Biochemist: The most distinctive feature of this site on ribosomal silencing factor RsfS is a helix that shows a phenylalanine and a tyrosine side by side. The binder is a nanobody. Which sequences are we discussing?

Target, RsfS: MQNEELVQLAVAALEDMKAKDITVIDVRGKTSVTDFMVIASGTSSRHVKSLADNVLEKVKEQGVRPIGSEGLDSGEWALLDLGDVVVHAMQVATRQFYDLERLWQGAEQSRAQHGGTQGYEPPDFDKE
Starting nanobody, the first baseline: QVQLVESGGGLVQPGGSLRLSCAASGSSFLSYVMGWYRQAPGKQRELVAHINTNGRTEYADSVKGRFTISRDNAKNTVYLQMNSLKPEDTAVYYCNEDGHSALVRSIMGLGSESSWGQGTQVTVSS

Backbone model:
């Protein structure tokens, strides 16, 4: 399965179970061992577990074999290593505590880097 | 690689206090969640407290209200203030990156930034 298809499958499985604040981080160029990190929030330990279980179910249905998992029983932070994609389903407070986006300090999707290479700098009209 | 050196342990009476220090080298130390751990003889190493980059803290139930973790980013140092010490607190104390953060870093191919040091012995005894 193409890595972008795996991301879409994981995102759809998370959306299926009403995950909050799904964020996809492209880590290609930062590491050679995986391509994407998908982070989503759940509102309780049971919700986090259901998010992770559904991701596992949907990827297995498509023939993807997870390499590893962590935290499924506790439901504070479920981590799923799918190879080209690593999925994090986390309770909101846990996600804020660990701030995983800091691992990618140079991988910012900020307008400053992409605007320069994309030639794009219009005002962000969603920031009224 | 981050080098971590624990210090400040010793022999203390019940009810006493100690302040542990964890000196770190390397700029990425300040970017991640750091923890204090302890290992008593015959037991597994356990998380005692951890602190994120913004100074938020969480504690094991057994030490809440008695222990305080803090960090000084300018000195690349993490501290553990231990008050009202009990015999049950007797252990070798270690600092390291939080296990979840280290696991994510490893899975993402960023490598571990630190390894376990030798720790510092705390003994609480009459």
């Amino acid at each position: 399965m193409q890595n972008e298809e795996l991301v879409q499958l994981a995102v759809a499985a998370l959306e299926d179970m009403k995950a909050k604040d799904i964020t996809v981080i492209d880590v290609r160029g930062k590491t050679s061992v995986t391509d994407f990190m998908v982070i989503a929030s759940g509102t309780s330990s049971r919700h986090v577990k259901s998010l992770a279980d559904n991701v596992l179910e949907k990827v297995k249905e498509q023939g993807v074999r997870p390499i590893g998992s962590e935290g499924l029983d506790s439901g504070e932070w479920a981590l799923l290593d799918l190879g080209d994609v690593v999925v994090h389903a986390m309770q909101v407070a846990t996600r804020q505590f660990y701030d995983l986006e800091r691992l990618w300090q140079g991988a910012e999707q900020s307008r400053a880097q992409h605007g320069g290479t994309q030639g794009y700098e219009p005002p962000d009209f969603d920031k009224e | 690689q981050v080098q971590l050196v624990e210090s400040g342990g010793g022999l203390v009476q019940p009810g006493g206090s100690l302040r542990l220090s964890c000196a770190a080298s390397g700029s990425s130390f300040l970017s991640y969640v750091m923890g204090w751990y302890r290992q008593a003889p015959g037991k597994q190493r356990e998380l005692v407290a951890h602190i994120n980059t913004n100074g938020r803290t969480e504690y094991a139930d057994s030490v809440k209200g008695r222990f305080t973790i803090s960090r000084d980013n300018a000195k690349n140092t993490v501290y553990l203030q231990m008050n009202s010490l009990k015999p049950e607190d007797t252990a070798v104390y270690y600092c390291n990156e939080d296990g979840h953060s280290a696991l994510v870093r490893s899975i993402m191919g960023l490598g571990s930034e630190s390894s376990w040091g030798q720790g510092t012995q705390v003994t609480v005894s009459s």

Structural biologist: Those two aromatics are F97 and Y98 of the target, with W77 and W104 nearby. Both chains are numbered sequentially. Structures and binding effects here are all computed, none measured.

Biochemist: Say what T53I in CDR2 with R105K in CDR3 does to the interaction with the target.

Structural biologist: It is predicted to loosen it, so the baseline stays. T53 only grazes target R102, and R105 only grazes target L103. The double variant has no reliably modelled pose, so its new contacts can't be read. One possible reason is that isoleucine gives up a polar group beside a charged arginine.

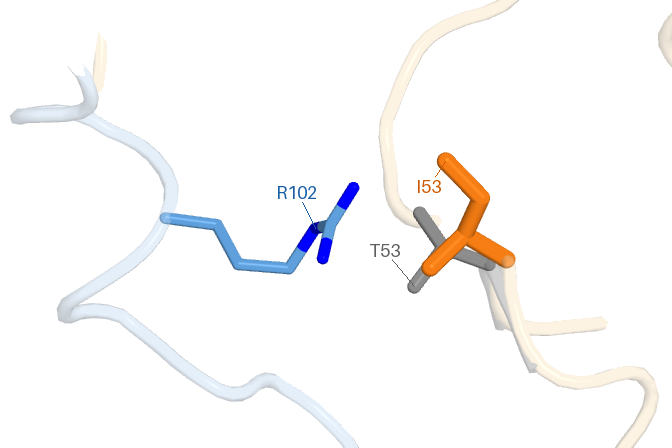
T53I beside target R102, with the old side chain in gray, the new one in orange and the target in blue. Throughout, dashed lines are the polar contacts of just the one model drawn; the description keeps to bonds found in a majority of the models.

Biochemist: Would Y32T in CDR1, N52S in CDR2 and L110Q in CDR3 together be a step backward for this binder?

Structural biologist: Yes, predicted binding worsens, and the baseline is kept. Y32 packs against target L103, N52 hydrogen-bonds to the backbone of F97, and L110 packs against W104. All three replacements are smaller or more polar, which probably costs apolar contact, but the trial can't divide the blame.

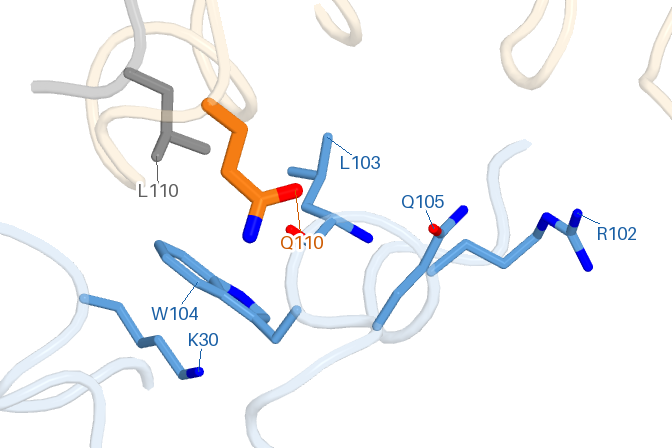
L110Q near target residues K30, R102, L103, W104 and Q105.

Biochemist: Would V33T in CDR1 plus R56H in CDR2 hurt how this binder sticks to the target?

Structural biologist: Yes, it's predicted to hurt, and the baseline holds. V33 packs on target F97 and Y98, and R56 also lies on F97. Threonine puts a hydroxyl against those aromatics, a likely mismatch, though R56H could share the fault.

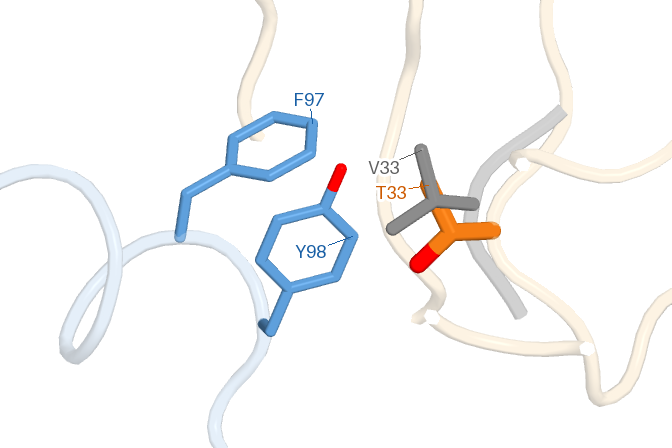
V33T facing target F97 and Y98.

Biochemist: I'm deciding whether to order the variant with H50W and R56F, both in CDR2. Does it bind better or worse than the baseline?

Structural biologist: Worse, by prediction, so the baseline is unchanged. Both original residues pack on target F97. More aromatic surface there sounds attractive, but two bulky rings may simply be too much for the space. The model can't place this complex with confidence.

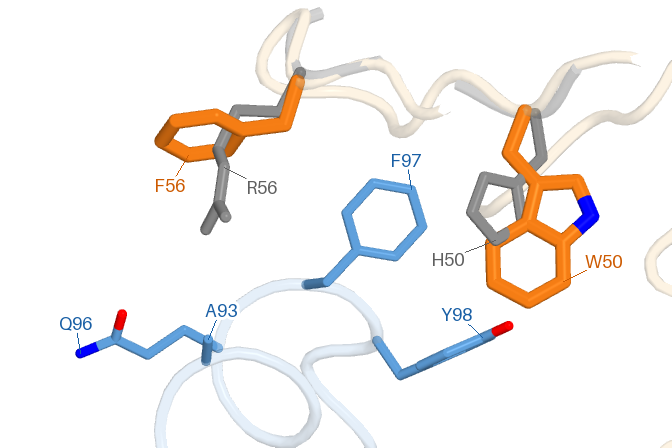
R56F and H50W near target A93, Q96, F97 and Y98.

Biochemist: Up, down or flat: how does N52D in CDR2 affect binding?

Structural biologist: Down, the model says, and the baseline stays. This substitution is alone, so the drop belongs to it. The N52 side chain hydrogen-bonds to the backbone of target F97 and packs on its ring. Aspartate is nearly the same size but negatively charged, and that charge is the likely problem.

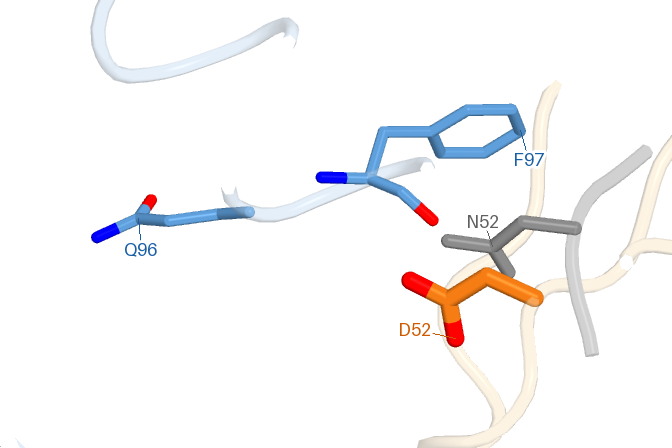
N52D at target Q96 and F97.

Biochemist: I only have budget for variants that improve binding. Does S101M in CDR3 qualify?

Structural biologist: It qualifies: predicted binding goes up by a large margin, and this becomes the new baseline. S101 merely grazes target Y98, whereas M101 packs on Y98, L100 and L103. The gain outweighs a lost contact between Y32 and target L103. A long, apolar side chain probably suits this greasy patch far better than a small hydroxyl.

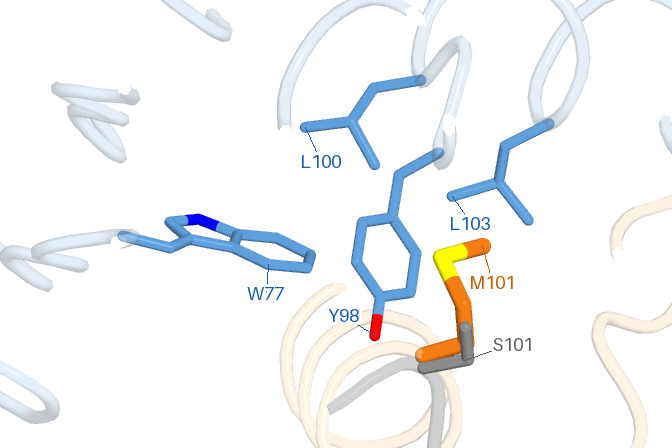
S101M near target W77, Y98, L100 and L103.

Biochemist: Say what H100K with L103H, both in CDR3, does to the interaction.

Structural biologist: It tightens it, according to the prediction, and the pair joins the baseline. H100 packs on target W77 and Y98 and hydrogen-bonds to Y98; K100 keeps W77 and forms a salt bridge with E76. The binder's L103 packs on E70 and L79, while H103 hydrogen-bonds to E70. Polar partners for two acidic residues plausibly explain the gain, but the pose also shifts and the two effects aren't separated.

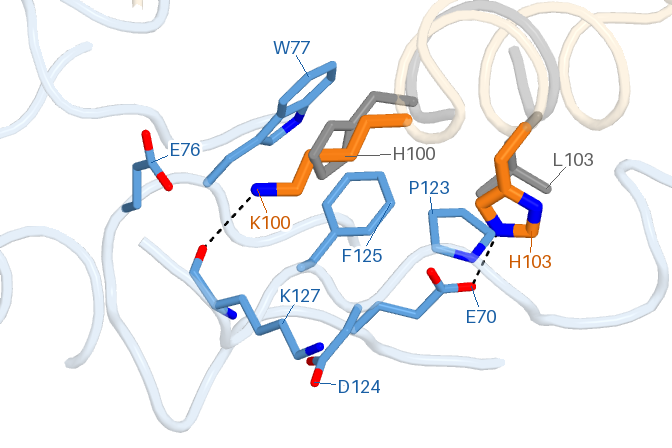
H100K and L103H near target E70, E76, W77, P123, D124, F125 and K127.

Biochemist: Would R105N in CDR3 be a step backward?

Structural biologist: Yes, a large one by prediction, so the baseline remains. R105 packs on target L103; N105 has no lasting contact. Asparagine is probably too short to cover that leucine. The pose shifts too, and new contacts from Y32 to target L103 and from M108 to target V27 don't compensate.

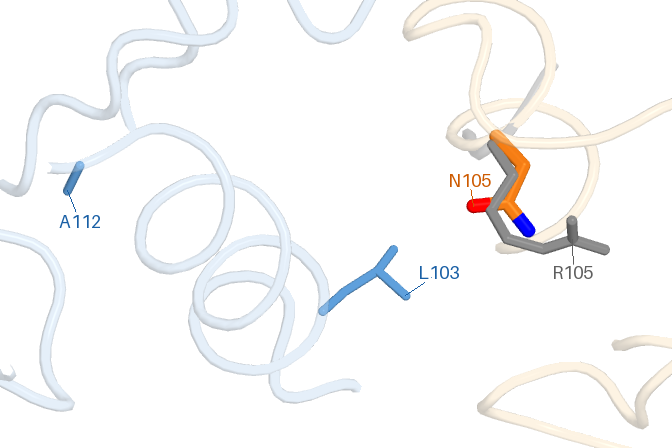
R105N near target L103 and A112.

Biochemist: Would H50Y in CDR2 hurt how this binder sticks to the target?

Structural biologist: Yes, it's expected to hurt, and the baseline stands. Y50 still packs on target F97, just as H50 does, so the listed contacts don't explain the loss. The pose shifts, which may matter.

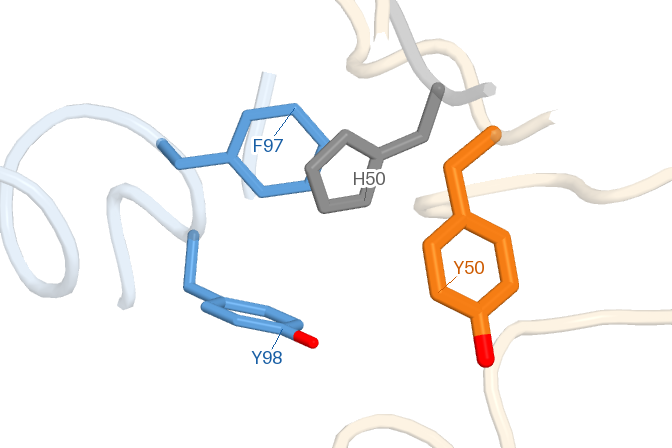
H50Y at target F97 and Y98.

Biochemist: I'm deciding whether to order the G109K variant, in CDR3. Better or worse than the baseline?

Structural biologist: Much worse, as predicted, so the baseline is retained. G109 sits lightly against target T31, V33 and H114. K109 does pack on target V33, but the pose moves. A long, charged side chain where there was none is probably hard to accommodate.

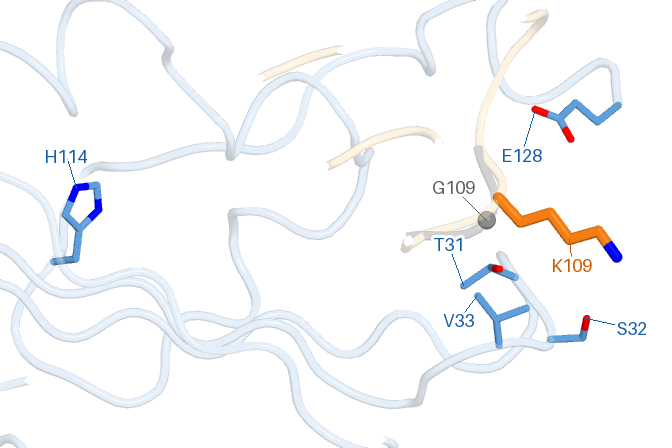
G109K near target T31, S32, V33, H114 and E128.

Biochemist: Up, down or flat for V33I in CDR1?

Structural biologist: Up, in the model, and I33 enters the baseline. Valine and isoleucine both pack on target F97 and Y98, so the contact list doesn't change. Isoleucine is slightly larger and just as apolar, so it may fill the space against those rings better.

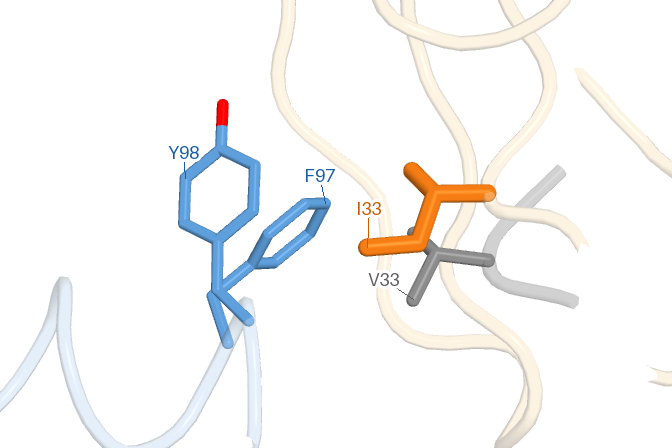
V33I against target F97 and Y98.

Biochemist: Only improvements fit my budget. Does S28G in CDR1 with D98N and R105F in CDR3 qualify?

Structural biologist: It doesn't; predicted binding falls sharply, and the baseline is untouched. S28 has no steady contact, D98 hydrogen-bonds to target Y98, and R105 lies near target L103. Losing the aspartate's charge may weaken its bond to Y98, but with three substitutions and no dependable pose, that stays a guess.

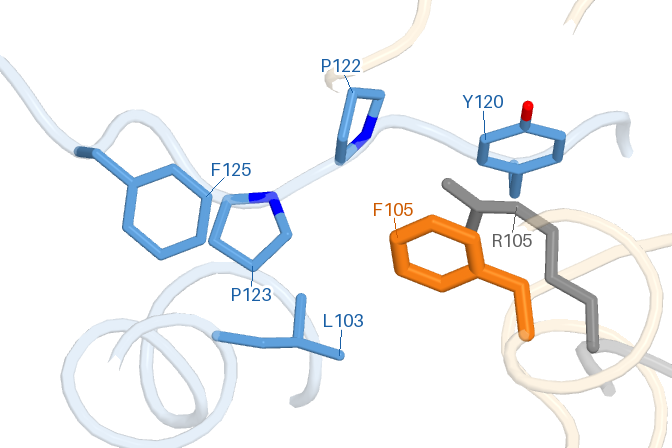
R105F near target L103, Y120, P122, P123 and F125.

Biochemist: Say what S28D in CDR1, with G99V and S114D in CDR3, does to the interaction.

Structural biologist: It tightens it, by prediction, and all three are carried forward. G99 touches nothing steadily, while V99 packs on target P123, a sensible apolar pairing. Neither aspartate makes a steady contact. V99 is therefore the visible change, but the pose shifts and nothing isolates its share.

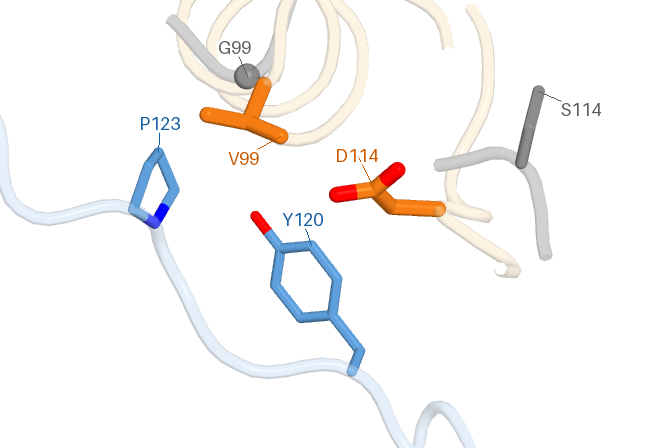
G99V and S114D near target Y120 and P123.

Biochemist: Would T53Q in CDR2 be a step backward?

Structural biologist: No, more like standing still in the prediction, so the baseline keeps T53. In this baseline T53 hydrogen-bonds to target R102; Q53 packs on R102 instead. One polar side chain seems to replace another at little cost. E113 also gains a contact with target Y120.

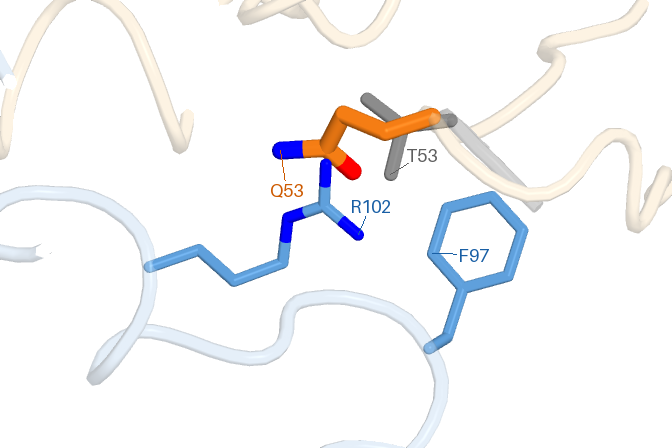
T53Q at target F97 and R102.

Biochemist: Would R56Y in CDR2 hurt how this binder sticks to the target?

Structural biologist: No, likely no real effect, again as modelled, and R56 stays in the baseline. R56 packs on target F97, while Y56 scarcely meets it. E113 picks up a hydrogen bond and packing with target Y120, which may offset that loss.

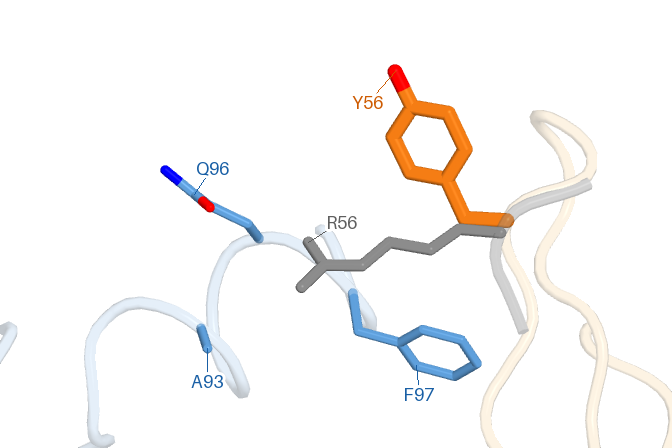
R56Y near target A93, Q96 and F97.

Biochemist: Which design finishes best, then?

Structural biologist: The baseline with S28D, V33I, G99V, H100K, S101M, L103H and S114D. It is predicted to bind far better than the starting nanobody.

Best design: QVQLVESGGGLVQPGGSLRLSCAASGSDFLSYIMGWYRQAPGKQRELVAHINTNGRTEYADSVKGRFTISRDNAKNTVYLQMNSLKPEDTAVYYCNEDVKMAHVRSIMGLGSEDSWGQGTQVTVSS

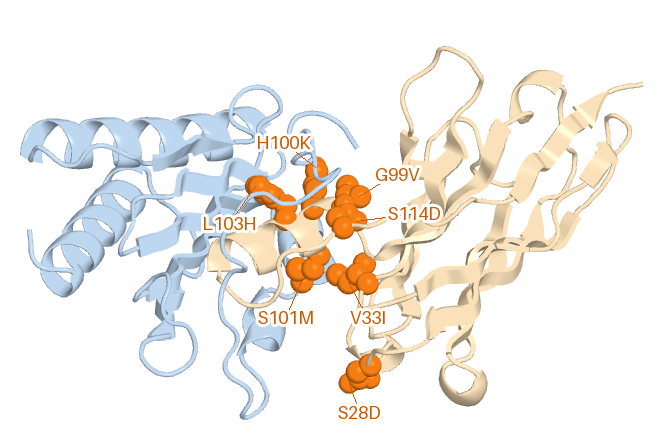
The whole final complex, with the target pale blue, the binder pale orange and the side chains that differ from the start as orange spheres.

Biochemist: So what does this target want from a binder?

Structural biologist: The predictions favor an apolar side chain at position 33, against target F97 and Y98, with isoleucine ahead of valine. They favor N52 and H50 as they are: aspartate at 52 and tyrosine at 50 each lose binding alone. Position 56 is more forgiving, since tyrosine matches arginine there, and position 53 accepts threonine or glutamine near target R102.

In CDR3, the clearest single gain is a long apolar side chain at 101, over target Y98, L100 and L103. Keep R105 over target L103, and keep G109 free of a lysine. K100 and H103 suit the acidic E76 and E70, though they are tested only as a pair. V99 against P123 looks useful, but its credit is shared. Keeping D98 by target Y98 and L110 by W104 is reasonable, with weaker support, because their replacements fail only in company.